Engineer: The target is a bacterial HIT domain-containing protein: MKTLWTPWRMQHVLGEAPKVRGCLFEPDENCPYDPNSLLLYRDSEVIVLLNRFPYANGHLLVAPIRHIACLTELSDGESYALMLMVKRSAAIIKQLFSPAGLNIGCNIGACAGAGIADHLHFHIIPRWQGDHNFMTTLAEVRTIPQHIEDTFNILLPEFQKIEQTQEIA

The starting design is an 85-residue minibinder: DEEEEEEVFAILYEFLEAMGLDAEDYEEEIEEIYDFGVEYLGLSLEDIEEAMEEAEIHLRDIGGATPYDIVYQALYFILYIAENQ

Predicted complex (target, then binder):
Amino acid sequence: MKTLWTPWRMQHVLGEAPKVRGCLFEPDENCPYDPNSLLLYRDSEVIVLLNRFPYANGHLLVAPIRHIACLTELSDGESYALMLMVKRSAAIIKQLFSPAGLNIGCNIGACAGAGIADHLHFHIIPRWQGDHNFMTTLAEVRTIPQHIEDTFNILLPEFQKIEQTQEIA
Amino acid sequence: DEEEEEEVFAILYEFLEAMGLDAEDYEEEIEEIYDFGVEYLGLSLEDIEEAMEEAEIHLRDIGGATPYDIVYQALYFILYIAENQ
Repeated sequence: MKTLWTPWRMQHVLGEAPKVRGCLFEPDENCPYDPNSLLLYRDSEVIVLLNRFPYANGHLLVAPIRHIACLTELSDGESYALMLMVKRSAAIIKQLFSPAGLNIGCNIGACAGAGIADHLHFHIIPRWQGDHNFMTTLAEVRTIPQHIEDTFNILLPEFQKIEQTQEIA
Repeated sequence: DEEEEEEVFAILYEFLEAMGLDAEDYEEEIEEIYDFGVEYLGLSLEDIEEAMEEAEIHLRDIGGATPYDIVYQALYFILYIAENQ
């Protein structure tokens, strides 16, 4: 028999590591903003997470709060809020990490490589020159565990500024 | 031993092929992954198998990986498994 997978391997955002599976983008109302949850921002329309298993340091996931699979299911208001948060998140990444470039996009449907196929999300992946060098990648992997918590702690204040400066109408 | 070594390489080949890569194009990377997981970290065959299964699940769950991201995730999950023993 192959090694059994534990429920916590799905890396629920909730931080308390409940034994019940759930959508990464639907944490409990009381989910804290801390390195265990990697929750950076949440409002009535969008959510931003730091990816625990990033493709590059600072890999963000930006999703609508509503559990939908395809961007064509978004209302106009949801589309605006989602793309505005993608824009804001990219600006924060550029300011704090000065990447050489960004990969920004989403995958829809299993054939397009949408891993969490039933909940739409945008990737924001910082890129630096030399990312295609295997020896550089090996050296970076050895530091990633420490980087996730540090990266979260650097990002969180910038996302908190968004919440504090939102207009009340 | 040599039989277990061959099984680990087979697992690494199968992982890359499952992710849509031609594993023969990445033989040097596969050797480095083996050296990192088995020689440096001392992981067992079962540990490597678990790491590759978790990496595949994650890569399929999140999507959007380049070939380079896939190789990176193999290394990262090997390290992750080792640190959570």

Where do they meet?

Analyst: All structures and binding effects here are predicted, not measured. Binder helices 2 and 4 cover a helical patch formed by target Phe134, Leu138, Val141 and Arg142. Helices 3 and 4 and their connecting loop surround target Phe53 and Tyr55 and reach strand residues His123 and Arg127.

Engineer: With that as the parent sequence, what do E54L and L79R do?

Analyst: Binder Glu54, in helix 3, grazes target Arg9, while Leu79, in helix 4, rests on target Val141 and Arg142. The mutant comes out behind in the prediction. It has no reliable pose, so contacts cannot explain why.

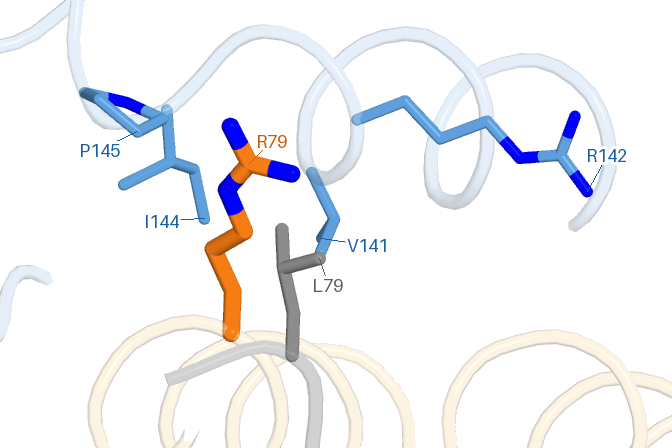
L79R beside target Val141 and Arg142, with the old side chain gray, the new one orange and target residues blue. Only one of the repeated predictions is pictured each time, with dashes for its possible hydrogen bonds; the text follows the consensus of the predictions, so the two can differ.

Engineer: What about E29R, E49D and G64S?

Analyst: Binder Glu29 lies against target Phe134, Glu49 brushes target Lys2, and loop residue Gly64 skims target Tyr55 and Asn107. In the prediction this mutant comes out behind, with a placement too uncertain to blame any one mutation.

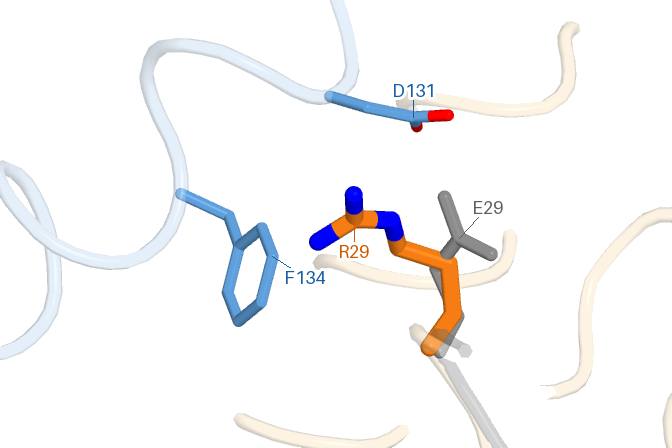
E29R near target Asp131 and Phe134.

Engineer: And I62Y, A65L and Y68E?

Analyst: Binder Ile62 and Ala65 touch target Tyr55, with Ile62 also meeting target His123. Binder Tyr68 hydrogen-bonds to target Thr137 and the Asp131 backbone. The combination comes out behind in the prediction, without a dependable pose. Crowding around target Tyr55 or loss of the binder's tyrosine contacts could be responsible.

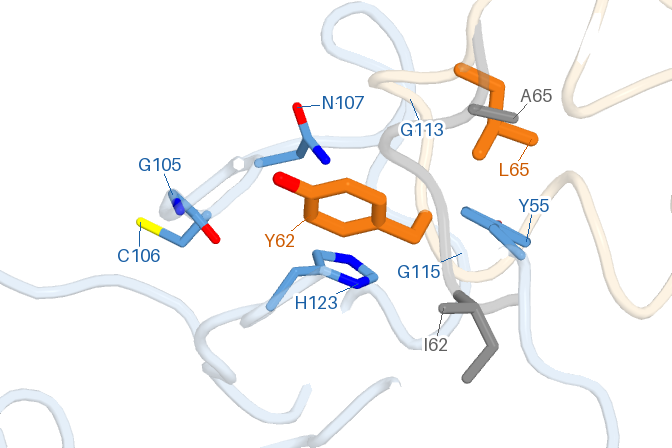
I62Y and A65L overlaid near target Tyr55, Asn107 and His123.

Engineer: How does E54L fare with F77M?

Analyst: Besides the light touch of binder Glu54 on target Arg9, this alters binder Phe77, which leans on target Phe53. The pair comes out behind in the prediction. Losing an aromatic contact may hurt, but there is no trustworthy pose to check.

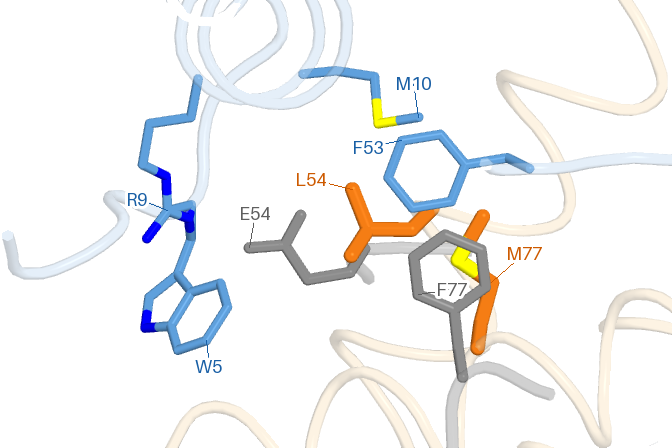
E54L and F77M with target Arg9, Met10 and Phe53.

Engineer: And E54L with I62V and G64M?

Analyst: Binder Ile62 sits on target Tyr55 and His123, whereas Glu54 and Gly64 hardly engage. This mutant comes out ahead in the prediction and becomes the parent sequence. Binder Leu54 reaches target Val13, and Val62 fits against target Tyr55, His59 and His123. Binder Met64 covers target Asn103 and Gly105, its backbone hydrogen-bonding to target Arg127. Methionine plausibly fills the space over that strand glycine, though no mutation is isolated.

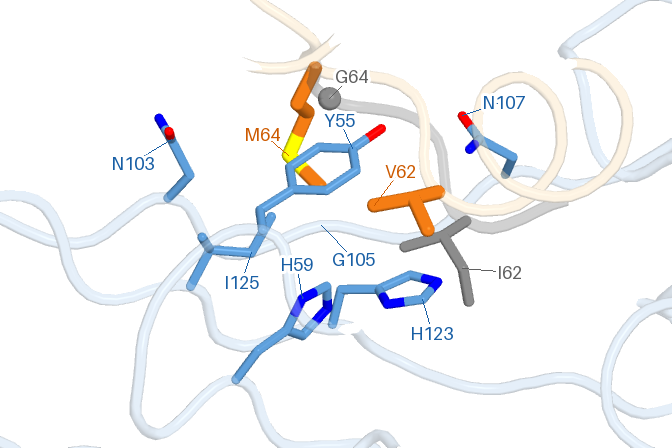
I62V and G64M overlaid near target Tyr55, Asn103, Gly105 and His123.

Engineer: What happens with Q73M and L75F?

Analyst: In helix 4, Gln73 hydrogen-bonds to the target Pro54 backbone, and Leu75 contacts target Thr137, Leu138 and Val141. The prediction comes out about level, so the parent sequence stays. Binder Met73 touches target Phe53 and Tyr55, perhaps trading the bond for packing, while Phe75 still meets target Leu138 and Val141.

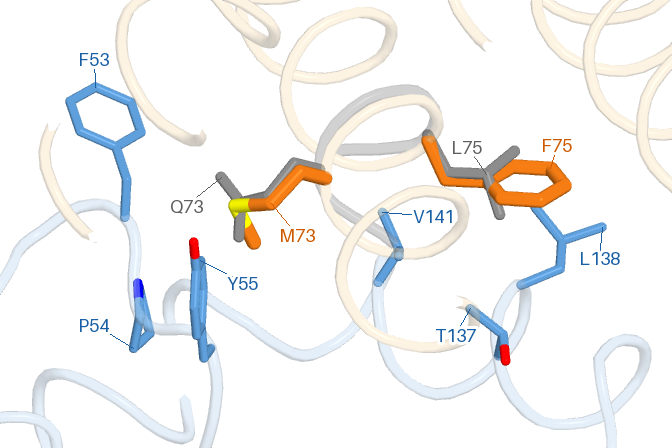
Q73M and L75F among target Phe53, Tyr55, Leu138 and Val141.

Engineer: What about L54E, V62I and M64N?

Analyst: These replace the binder residues now facing target Val13, His59 and Asn103, respectively. The mutant comes out far behind in the prediction. Binder Ile62 keeps the valine's contacts, but Glu54 and Asn64 make no lasting ones. That suggests nonpolar packing at 54, 64 or both matters more than the choice at 62.

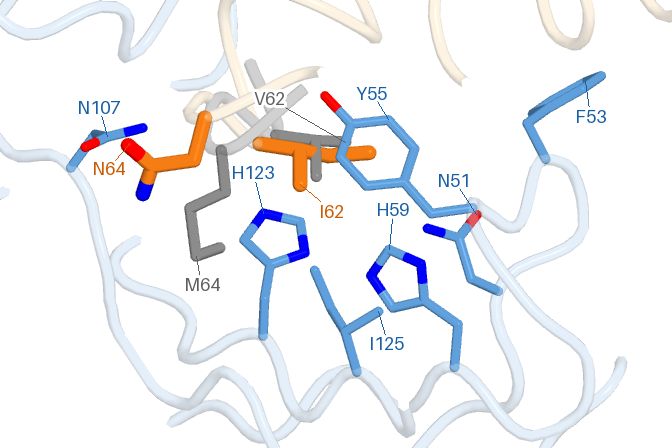
V62I and M64N near target Tyr55, His59 and His123.

Engineer: And L59F, Y80M and I81Y?

Analyst: Binder Leu59 touches target Tyr55, Tyr80 touches target Phe53, and Ile81 has no consistent partner. In the prediction, these come out far behind. Binder Phe59 stays on target Tyr55, while Met80 and Tyr81 reach target Val13 and Met10. The binder shifts, losing the His58 hydrogen bond to target Phe53 and the Val62 contact with target Tyr55. The new contacts probably fail to repay that disruption.

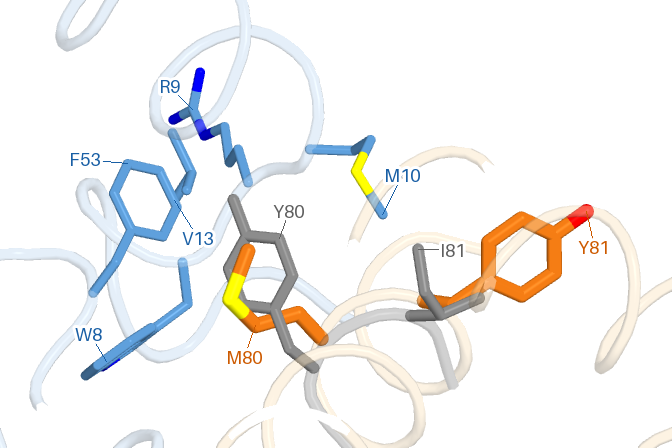
Y80M and I81Y beside target Met10, Val13 and Phe53.

Engineer: What do E32H, E50D and E83D change?

Analyst: Binder Glu50 forms a salt bridge with target Arg9. Glu32 only brushes target Phe134 and Met135, as Glu83 does target Pro145. The mutant comes out roughly even in the prediction and is not kept. Binder Asp50 preserves the bridge, and His32 and Asp83 make no steady contact, so little seems to be lost.

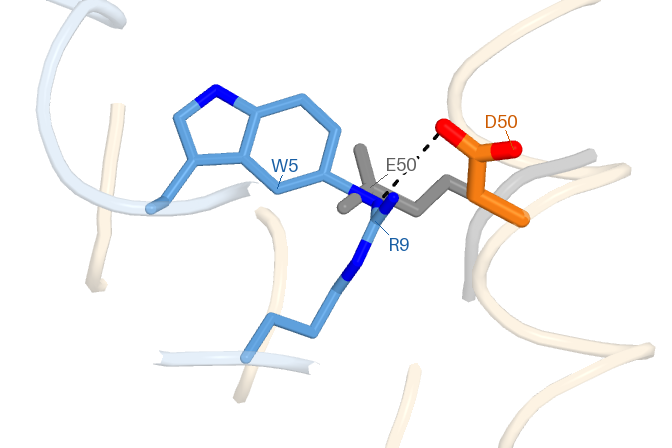
E50D with target Trp5 and Arg9.

Engineer: How about E29L, F36M and D69Q?

Analyst: Binder Glu29 meets target Phe134, Phe36 covers target Leu138 and Arg142, and Asp69 forms a salt bridge with target Arg127. This set comes out far behind in the prediction, with no credible pose. Removing the aspartate's charge is a plausible cause, but either helix 2 mutation could contribute.

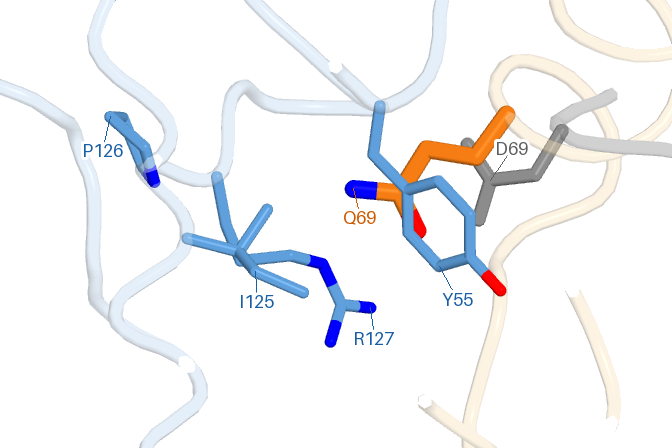
D69Q near target Tyr55 and Arg127.

Engineer: What of E32L and Y76I?

Analyst: Binder Glu32 just grazes target Phe134. Binder Tyr76 lies among target Phe53, Val141 and Ile144 and hydrogen-bonds to the target Arg52 backbone. The pair comes out ahead in the prediction, and both join the parent sequence. Leu32 now presses on target Phe134 and Leu138, while Ile76 retains the packing without the bond. The pose moves, and binder Asp61 gains a hydrogen bond to the target Ile116 backbone. Leucine likely suits the hydrophobic patch better than a carboxylate, though either mutation could drive the gain.

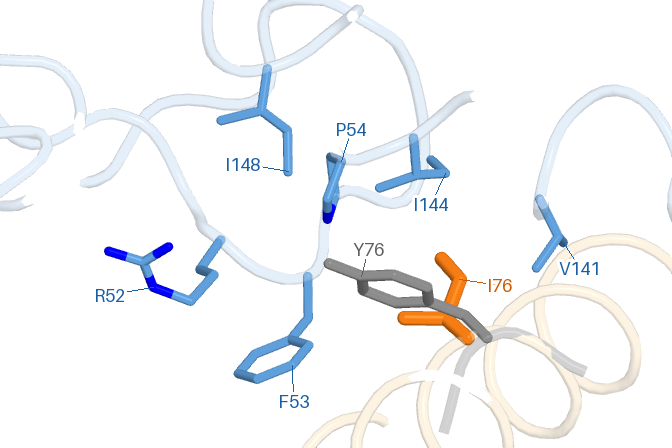
Y76I among target Arg52, Phe53, Val141 and Ile144.

Engineer: And F36M, E56M and A65E?

Analyst: Binder Phe36 spans target Leu138, Val141 and Arg142, Glu56 has no regular partner, and Ala65 touches target Tyr55. The prediction has this mutant coming out behind. Met36 holds only target Leu138, Met56 finds target Trp5, and Glu65 stays on target Tyr55. Thinner packing may be the cost, along with a shift that breaks hydrogen bonds from binder Asp61 to target Gly115 and Ile116.

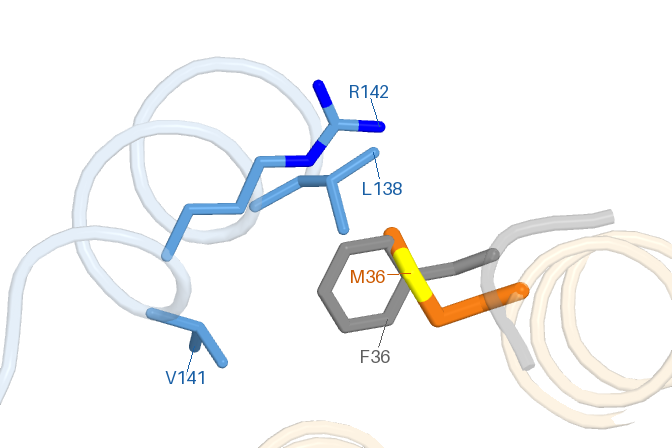
F36M beside target Leu138, Val141 and Arg142.

Engineer: How do L54M, R60L and Q73I compare?

Analyst: Binder Leu54 has no stable contact in this parent sequence. Arg60 touches target Gly113, and Gln73 bonds to the target Phe53 and Pro54 backbones. The mutant comes out about level in the prediction and is set aside. Met54 stays unengaged, Leu60 keeps a backbone bond to target Asn107, and Ile73 rests on target Tyr55. The glutamine's hydrogen bonds again appear dispensable.

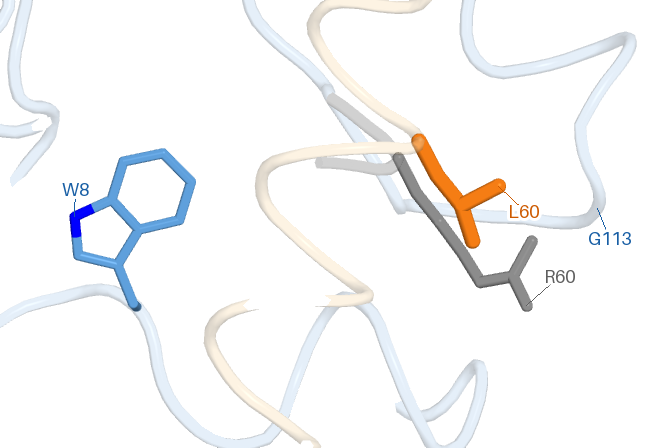
R60L near target Trp8 and Gly113.

Engineer: What about E53P, L54M and A65T?

Analyst: Binder Glu53 skims target Arg9, Leu54 is free, and Ala65 meets target Tyr55. These come out behind in the prediction. Pro53 and Met54 make no persistent contact, Thr65 hydrogen-bonds to target Tyr55, and the pose shifts. The contacts do not explain the loss, though proline may distort helix 3.

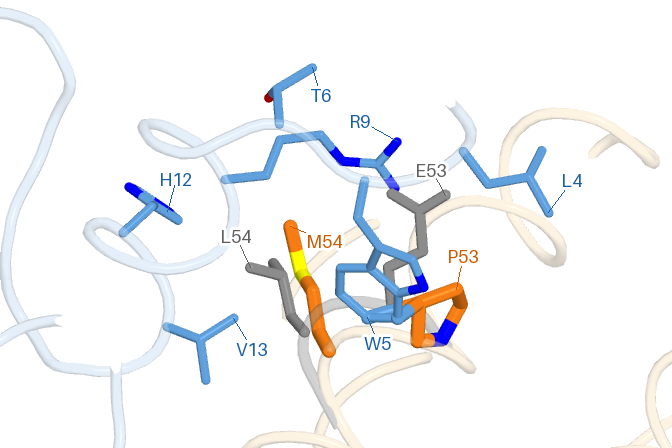
E53P and L54M near target Trp5, Arg9 and Val13.

Engineer: And Y40E, H58N and L79R?

Analyst: Binder Tyr40 hydrogen-bonds to target Arg142, His58 touches target Phe53 and bonds to its backbone, and Leu79 contacts target Val141. The mutant comes out ahead in the prediction and becomes the parent sequence. Glu40 forms a salt bridge with target Arg142, and Asn58 keeps the backbone bond. Arg79 stretches along target Val141, Arg142, Ile144 and Pro145, hydrogen-bonding to the Val141 backbone. Charge pairing and longer reach may both help. L79R also appeared in a losing mutant, so its value may depend on its neighbors.

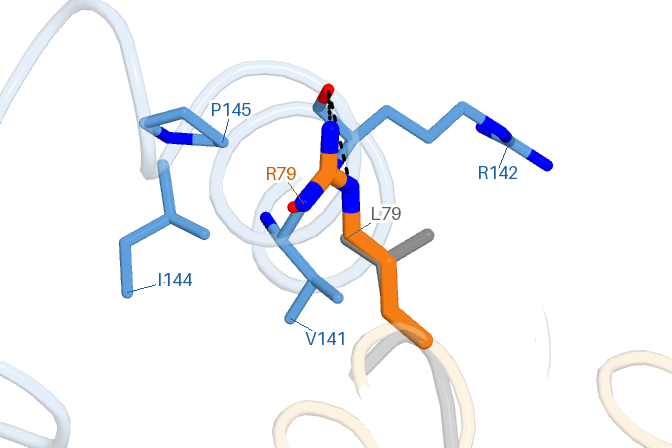
L79R overlaid near target Val141, Arg142, Ile144 and Pro145.

Engineer: Which design is best overall?

Analyst: That parent sequence, which comes out far ahead of the start in the prediction: DEEEEEEVFAILYEFLEAMGLDAEDYEEEIELIYDFGVEELGLSLEDIEEAMELAEINLRDVGMATPYDIVYQALIFIRYIAENQ

It carries E32L, Y40E, E54L, H58N, I62V, G64M, Y76I and L79R, and its interface is modelled with confidence.

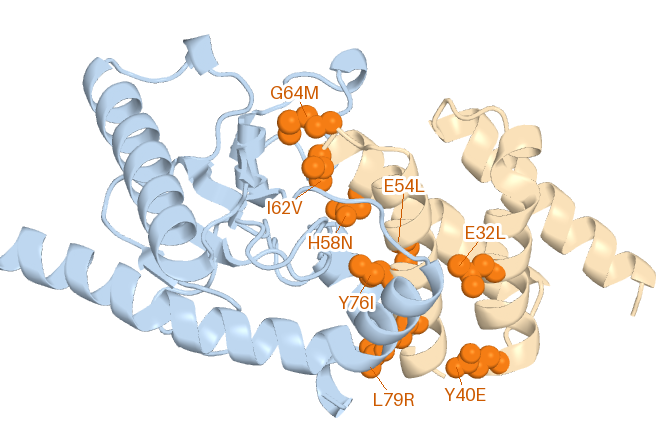
The final complex, with the target pale blue, the binder pale orange and side chains that differ from the start as orange spheres.

Engineer: So what does this target want from a binder?

Analyst: The predictions favor hydrophobic cover for target Phe134, Leu138, Val141 and Ile144, supplied by binder Leu32, Phe36, Tyr72, Leu75 and Ile76. They favor compact nonpolar residues at binder 62 and 65 against target Tyr55, methionine at 64 over the target strand, and aromatics at 77 and 80 beside target Phe53.

Among polar contacts, they favor acids at binder 40 and 69 opposite target Arg142 and Arg127, and donors at 58 and 79 for the target backbone. Binder Asp61 bonds to target His121 and His123, and binder Tyr68 to target Thr137. Binder positions 50, 60 and 73 appear more tolerant.

Because the mutations came in groups, the cautions are inferences. The predictions disfavor small polar residues at binder 64, extra bulk around target Tyr55, proline in helix 3, neutralizing binder Asp69, and removing the rings at binder 36, 68, 77 or 80.